# Editing an antibody Fv against GroES

The target is the bacterial co-chaperonin GroES.

Target sequence: MKLVPLGDRVVLKQMEAEETTKSGIVLPGQSKEKPQQAEVVAVGPGTEDVKMEVKKGDMVIYSKYAGTEVKLEKEEYIIVKQSDILAVVK

Starting Fv, with the heavy and light chains each numbered sequentially: VH: EVQLVQSGAEVKKPGSSVKVSCKASGGSSSLYAVSWVRQAPGQGLEWMGGIMAIFDDINYAQKFQGRVTITADESTSTAYMELSSLRSEDTAVYYCARRPPSYYDRPLESWGQGTLVTVSS VL: NFMLTQPHSVSESPGKTVTISCTRSSGSIGSNLVYWYQQRPGSAPTTVIYRNNKRPSGVPDRFSGSIDSSSNSASLTISGLKTEDEADYYCQSADRSIDVIVFGGGTKLTVL

Predicted structure:
Amino acid sequence: MKLVPLGDRVVLKQMEAEETTKSGIVLPGQSKEKPQQAEVVAVGPGTEDVKMEVKKGDMVIYSKYAGTEVKLEKEEYIIVKQSDILAVVK
Amino acid sequence: EVQLVQSGAEVKKPGSSVKVSCKASGGSSSLYAVSWVRQAPGQGLEWMGGIMAIFDDINYAQKFQGRVTITADESTSTAYMELSSLRSEDTAVYYCARRPPSYYDRPLESWGQGTLVTVSS
Amino acid sequence: NFMLTQPHSVSESPGKTVTISCTRSSGSIGSNLVYWYQQRPGSAPTTVIYRNNKRPSGVPDRFSGSIDSSSNSASLTISGLKTEDEADYYCQSADRSIDVIVFGGGTKLTVL
């Protein structure tokens, strides 16, 4: 099975499976609007109007509720438009 | 639990090629990401290259670029490594190892039993 | 490309503590994750430390990993040494920018 993003879409993989705070601080519900950190695992070809600026292996910050979550054979991915990626972490 | 079963030992002449297979069996048997690692007698582990089939991404160690070809057949859950232009220093045990489909998280988690390839004239 | 340098061999008595170093020749050790493998003669390697300092299920807590940015190195520490810890140990890291994996040269641990 191959996962191939179309257009200006990017496939992301989150770095950690757990999203709880590291100190065990219990928050009622998770914040829905905090940006998340992920790695880029696939990049679409772009469109006539959108040149892709991220590459495979980049670490990025994106808006938490942007894009579509996809689970394929026990691995979780997020498909976003490039415009939902806020920054590349160097 | 997933097991990686490799093809049997081979004896080869210098200048020939070898193709080693690595079949995943048991449990969920997808070969999303596989690395090939060799170990010459009495020597350490040497990464040769790997494939992330889900993202159509193949990378080779510079030392082997041009001599190694790594492929995967998802329909049979089998990865392959072919090494050409064999020399005596290619005598080694060749391992396949499964890993997560990630650029940052690269543990080699499940290892095949190893395939001894002997190159002699 | 970079190299990971390990001592060729280390030895220590049962019950004591040993530390195996893994020094990266170029690029920061902290920019990529480090993994440690144990290999017994005739067997494939097994993971004892992943993601710098985490233990897989089944690995005793006397195995620990650490990173030292000032010396650009990683360390595997085994406390309470047992005779079954006698094996070869390899560190592994990567260069994410060119998608390569590199192993250290390996360390033979002898438990006397």

All structures and binding outcomes here are computed predictions, not measurements.

## Variant 1: heavy F to M at position 55 and S to R at position 102

Heavy F55, in CDR-H2, rests against target L3, V41, A42 and Y77. Heavy S102, in CDR-H3, hydrogen-bonds to target E39. Is there a binding penalty for making them M and R?

Prediction: Yes, a large one. The variant has no reliable modelled placement. Losing a ring from a hydrophobic patch could be costly, as could crowding a small polar site, but the effects cannot be separated.

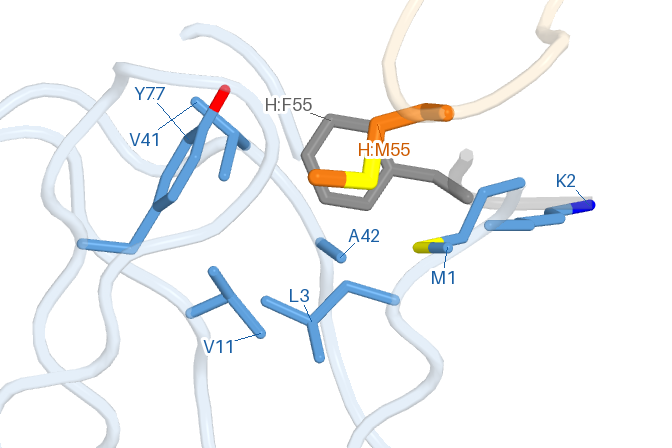
Heavy F to M at position 55 near target L3, V41, A42 and Y77, with the old side chain gray, the new one orange and target residues blue. Only one of the repeated predictions is pictured each time, with dashes for its possible hydrogen bonds; the discussion ignores those that don't recur across predictions.

## Variant 2: heavy Y to L at position 32

Heavy Y32, in CDR-H1, lies against target E73 and E75. With L here, is the binder stronger or weaker than the best design so far?

Prediction: Neither; it binds about equally, and the edit is not kept. Heavy L32 only grazes those glutamates, while heavy I54 gains contact with target K2. The ring at position 32 seems to contribute little.

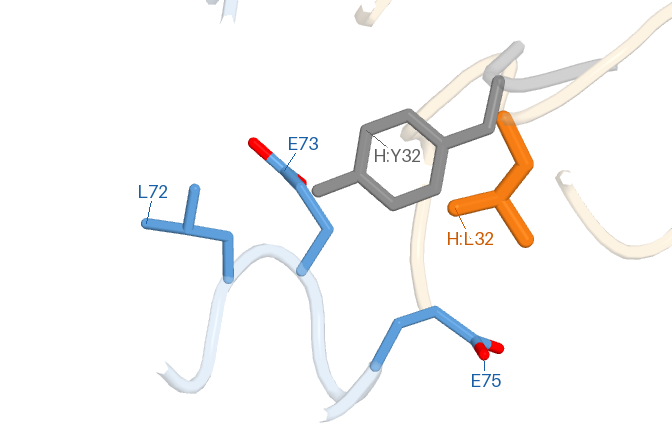
Heavy Y to L at position 32, beside target L72, E73 and E75.

## Variant 3: heavy P to D at position 101 and Y to G at position 104

In CDR-H3, heavy P101 touches target K13 and E75. Heavy Y104 lies against target M15, E39 and M59, and its backbone hydrogen-bonds to that E39. Do D and G in their places help or harm binding?

Prediction: They harm it greatly. No dependable complex emerges. Aspartate may repel target E75, while glycine removes a broad contact surface and may loosen the loop.

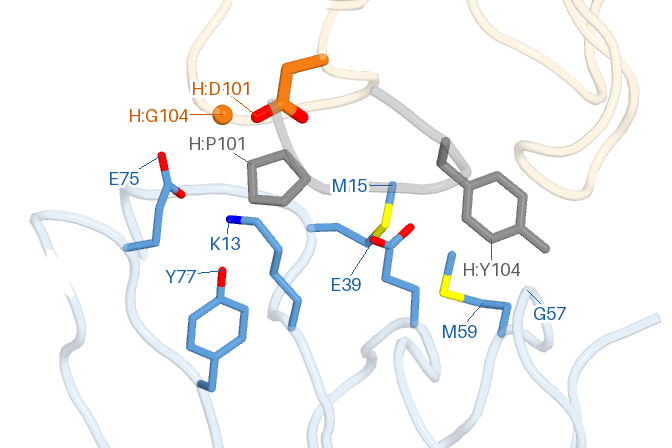
Heavy P to D at position 101 and Y to G at position 104, overlaid on the earlier pose near target K13, M15, E39, M59 and E75.

## Variant 4: heavy Y to E at position 103

Heavy Y103, in CDR-H3, contacts target V41, K56 and G57, with a hydrogen bond from its backbone to target E39. Does changing it to E cost any binding?

Prediction: Yes, binding weakens. The new contacts are uncertain, but a carboxylate probably substitutes poorly for a ring beside nonpolar target V41 and acidic target E39.

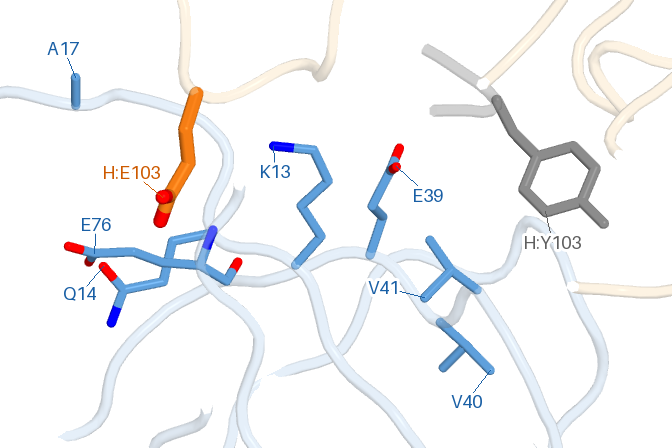
Heavy Y to E at position 103, overlaid on the earlier pose near target K13, E39 and V41.

## Variant 5: heavy Y to R at position 104

Heavy Y104 spans target M15, E39 and M59. Which better describes a variant with R here, a stronger binder or a weaker one?

Prediction: A much weaker one. The model cannot place it with confidence. Although arginine could in principle pair with target E39, the flanking methionines probably favor an aromatic face over a flexible, charged chain.

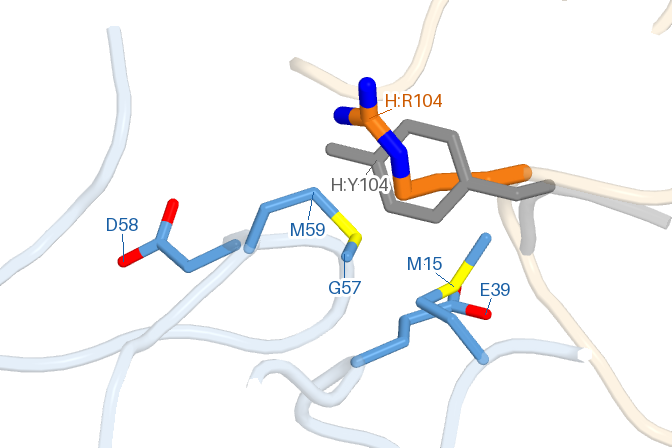
Heavy Y to R at position 104, with target M15, E39 and M59.

## Variant 6: heavy S to N at position 30 and P to D at position 101

Heavy S30, in CDR-H1, hydrogen-bonds to target E73, and heavy P101 meets target K13 and E75. Do N at 30 and D at 101 help or harm binding?

Prediction: They harm it severely, and the binding geometry is unresolved. Both variants carrying heavy D101 fare badly, perhaps through charge repulsion or lost loop rigidity, but neither tests it alone.

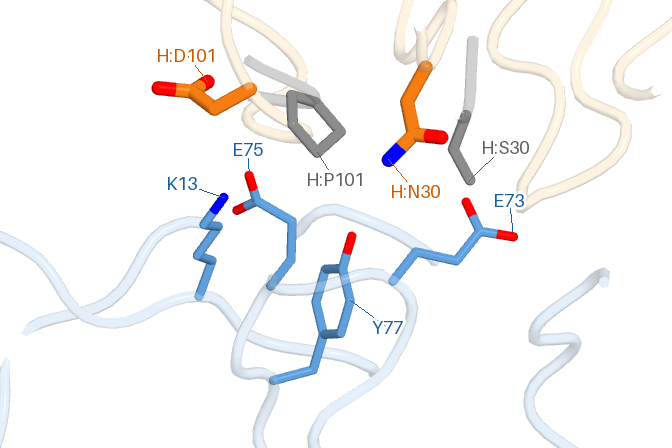
Heavy S to N at position 30 and P to D at position 101, near target K13, E73, E75 and Y77.

## Variant 7: heavy S to G at position 28 and Y to T at position 104

Heavy S28, in CDR-H1, just brushes target K74, whereas heavy Y104 covers target M15, E39 and M59. Is there a penalty for G and T, respectively?

Prediction: Yes, a steep one. There is no trustworthy pose to inspect. Threonine is probably too short to replace the ring, which fits the other results at heavy position 104, though the glycine may also contribute.

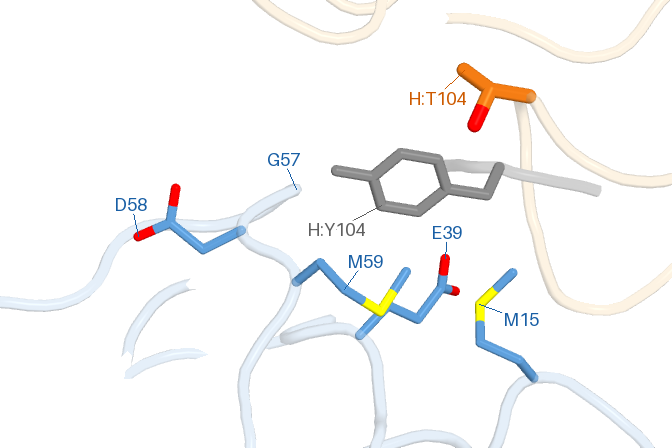
Heavy Y to T at position 104, overlaid on the earlier pose beside target M15, E39 and M59.

## Variant 8: light D to H at position 99

Light D99, in CDR-L3, makes no consistent contact with the target. Does H here give a stronger or a weaker binder than the starting design?

Prediction: A stronger one, which becomes the best design so far. Light H99 settles against target K56 and hydrogen-bonds to its backbone, and this added foothold likely explains the gain. Elsewhere, heavy I54 takes over from heavy D56 in leaning on target K2, and heavy R106 now sits near the similarly charged target K13.

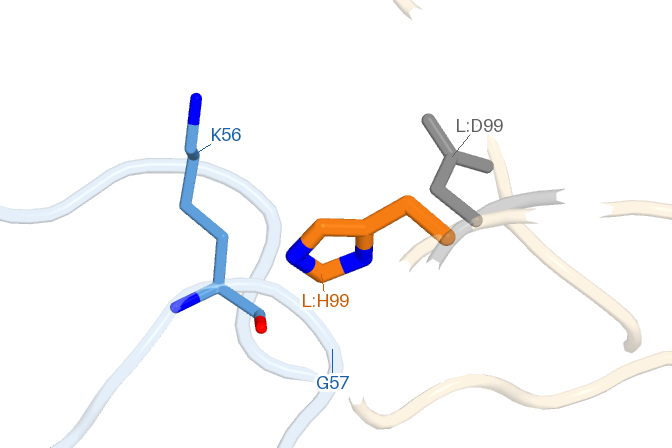
Light D to H at position 99, beside target K56 and G57.

## Variant 9: heavy D to Q at position 57 and D to N at position 105

Heavy D57, in CDR-H2, forms a salt bridge with target K56, and heavy D105, in CDR-H3, touches target M15. Does swapping these acids for the amides Q and N help or harm binding?

Prediction: It does great harm. Heavy Q57 hydrogen-bonds to target K56, and heavy N105 still touches target M15. Heavy S102 loses its bond to target E39, heavy Y104 its contact with target M59, and heavy Y32 its packing against target E73. The lost charge pairing and this wider loosening may both matter.

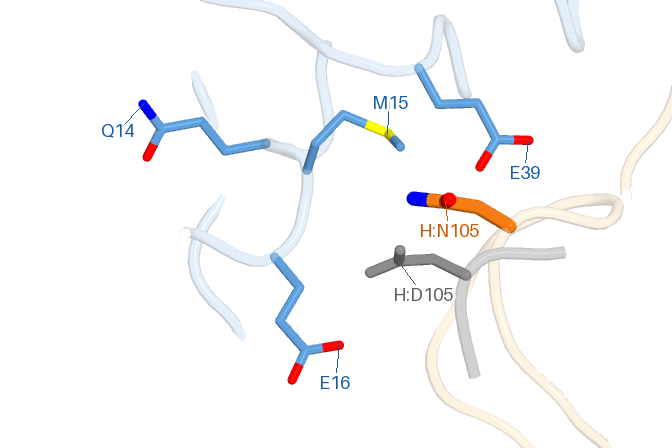
Heavy D to N at position 105, with target Q14, M15, E16 and E39.

## Variant 10: heavy I to Y at position 54

Heavy I54, in CDR-H2, nestles among target K2, L3, L72 and Y77, and its backbone hydrogen-bonds to that of L3. Is there any binding penalty for Y?

Prediction: Yes, a large one. The complex cannot be modelled reliably. Tyrosine may be too bulky for this niche and could pry the paired backbones apart.

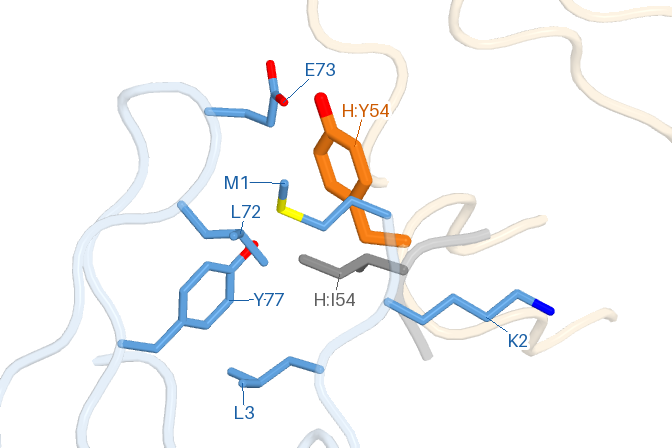
Heavy I to Y at position 54, among target K2, L3, L72 and Y77.

## Variant 11: heavy A to P at position 53 and R to T at position 106

The backbone of heavy A53, in CDR-H2, hydrogen-bonds to target K2. Heavy R106, in CDR-H3, lies near target K13. With P and T in their places, is the binder stronger or weaker?

Prediction: Much stronger, and both edits carry forward alongside light H99. Heavy P53 only skims target M1 and K2, and heavy T106 has no persistent target contact. Heavy D56 replaces heavy I54 against target K2, and heavy P101 gains packing with target K13. Removing repulsion between positive charges may help, and proline may steady CDR-H2, but neither edit can take sole credit.

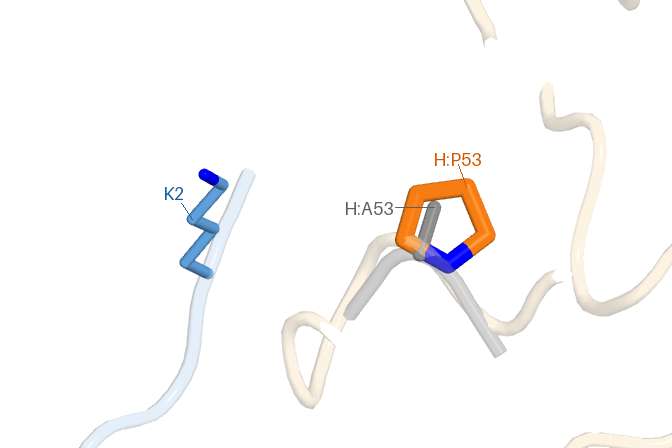
Heavy A to P at position 53, next to target K2.

## Variant 12: heavy Y to L at position 32 and Y to F at position 103

Heavy Y32 now touches target E73 and hydrogen-bonds to its backbone. Heavy Y103 still meets target V41, K56 and G57, with its backbone bonded to target E39. Do L and F help or harm binding?

Prediction: They help, and both join the best design so far. Heavy L32 makes only glancing contact with target E73 and E75. Heavy F103 keeps the tyrosine's contacts and also presses against target E39, while heavy S102 reaches target K13. Since heavy L32 alone is neutral in variant 2, a better fit without the hydroxyl at 103 is plausible, though that earlier test uses a different background.

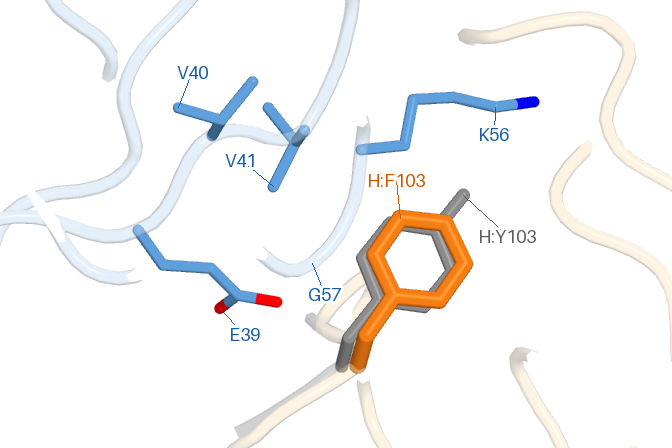
Heavy Y to F at position 103, with target E39, V41, K56 and G57.

## Variant 13: heavy F to N at position 103

Heavy F103 fits against target E39, V41, K56 and G57. Does the smaller, polar N carry a binding penalty?

Prediction: Yes, a severe one. Heavy N103 keeps the backbone hydrogen bond to target E39 but loses the ring's packing. Heavy P101 gains contact with target Y77, and heavy S28 loses contact with target K74. The backbone bond apparently cannot make up for the missing nonpolar surface.

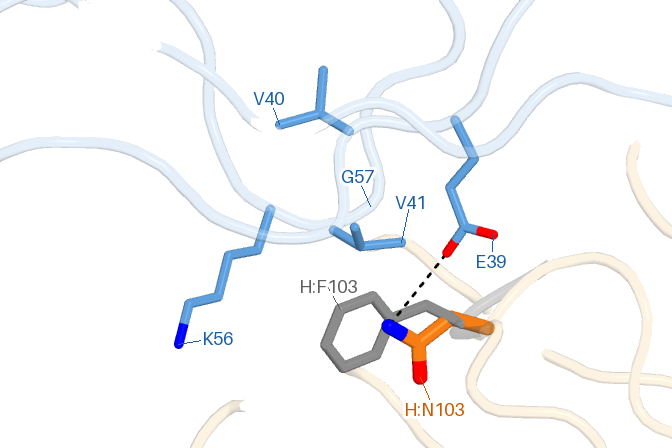
Heavy F to N at position 103, beside target E39, V41, K56 and G57.

## Variant 14: heavy F to Y at position 55 and F to I at position 103

Heavy F55 sits among target L3, V11, V41, A42 and Y77, while heavy F103 covers target E39, V41, K56 and G57. Do Y and I, respectively, make a stronger binder or a weaker one?

Prediction: A far weaker one, with no convincing docked arrangement. The added hydroxyl may be hard to bury in a hydrophobic patch, and branched isoleucine may not fit where a flat ring does. Either could account for the loss.

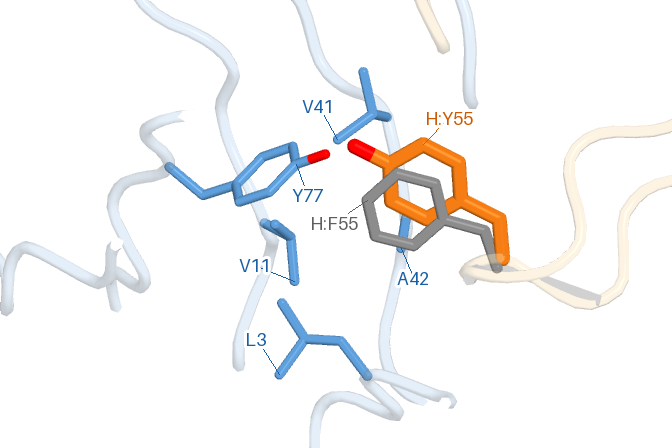
Heavy F to Y at position 55, overlaid on the earlier pose among target L3, V11, V41, A42 and Y77.

## Variant 15: heavy D to W at position 57 and F to Q at position 103

Heavy D57 pairs with the charge of target K56, and heavy F103 touches that same lysine along with target E39, V41 and G57. Do W and Q help or harm binding?

Prediction: They harm it badly. The pose is too uncertain to interpret. Tryptophan cannot form the salt bridge, and glutamine probably shares the shortcomings of asparagine at heavy position 103.

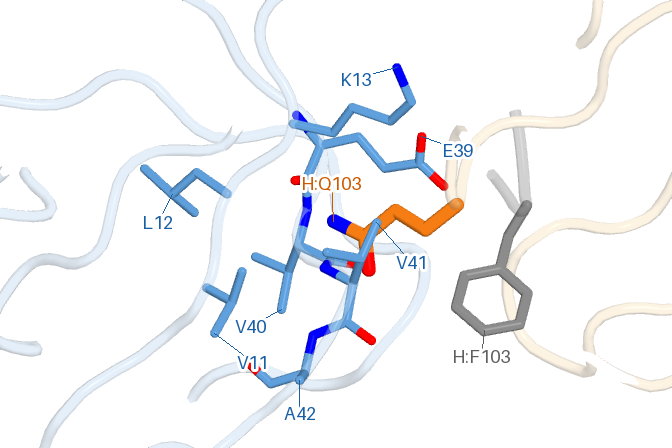
Heavy F to Q at position 103, overlaid on the earlier pose near target K13, E39 and V41.

## Variant 16: heavy F to M at position 103 and Y to D at position 104

Together, heavy F103 and Y104 cover target M15, E39, V41, K56, G57 and M59. Is there a binding cost to replacing them with M and D?

Prediction: Yes, a large one, and the placement on the target is unreliable. Methionine stays nonpolar but lacks the ring's shape, while aspartate would bring negative charge near target E39. Both may contribute.

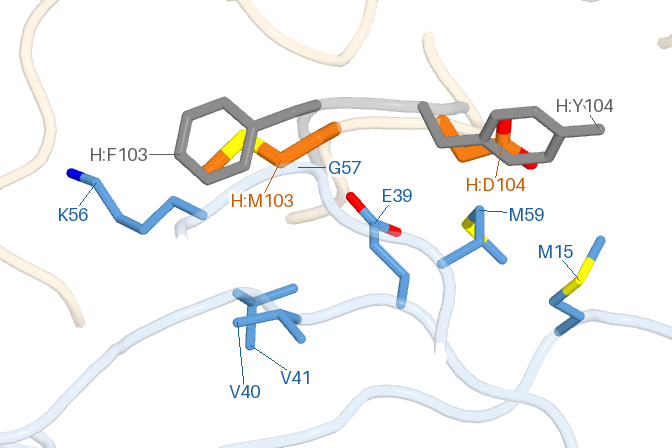
Heavy F to M at position 103 and Y to D at position 104, with target M15, E39, V41, K56 and M59.

## The final design and what GroES wants from a binder

Variant 12 is the best overall, with a confidently modelled interface and much stronger predicted binding than the start. It carries light D to H at position 99 and, in the heavy chain, Y to L at position 32, A to P at position 53, Y to F at position 103 and R to T at position 106.

Final sequence: VH: EVQLVQSGAEVKKPGSSVKVSCKASGGSSSLLAVSWVRQAPGQGLEWMGGIMPIFDDINYAQKFQGRVTITADESTSTAYMELSSLRSEDTAVYYCARRPPSFYDTPLESWGQGTLVTVSS VL: NFMLTQPHSVSESPGKTVTISCTRSSGSIGSNLVYWYQQRPGSAPTTVIYRNNKRPSGVPDRFSGSIDSSSNSASLTISGLKTEDEADYYCQSADRSIHVIVFGGGTKLTVL

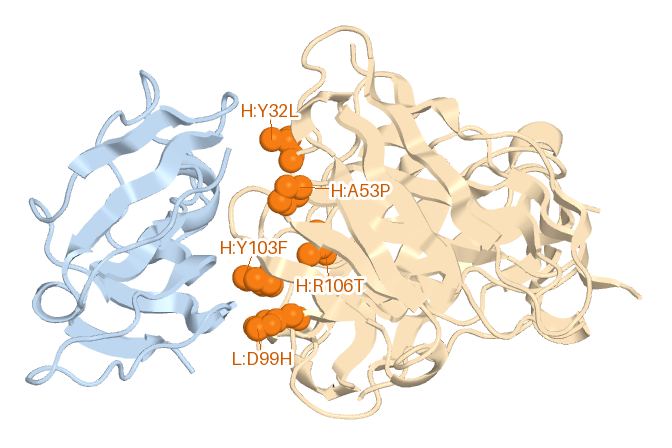
The whole final complex, with the target pale blue, the binder pale orange and the side chains that differ from the start as orange spheres.

The predictions favor nonpolar and aromatic side chains laid across the target's strands. In CDR-H2, that means a compact aliphatic residue like heavy I54 against target L3, L72 and Y77. It probably also means an unsubstituted ring like heavy F55 against target V11, V41 and A42, although that position is never edited alone. In CDR-H3, they favor heavy F103 over target V41 and heavy Y104 against target M15 and M59. Both backbones hydrogen-bond to target E39, as does the small heavy S102, next to the rigid heavy P101.

Around this core, the favored designs match charges: heavy D56 with target K2, heavy D57 with target K56, and light R51 with target E16. Light H99 and R96 bond to the backbone of target K56 and G57, respectively. Heavy P53 and T106 are favored as a pair, while heavy position 32 accepts either Y or L.

The predictions argue against small or charged replacements for the rings at heavy 103 and 104, polar amides at heavy 103, and a bulky ring at heavy 54. More tentatively, since the evidence comes from paired edits, they disfavor an acid at heavy 101, neutralizing heavy D57 and D105 together, and a positive charge at heavy 106 beside target K13.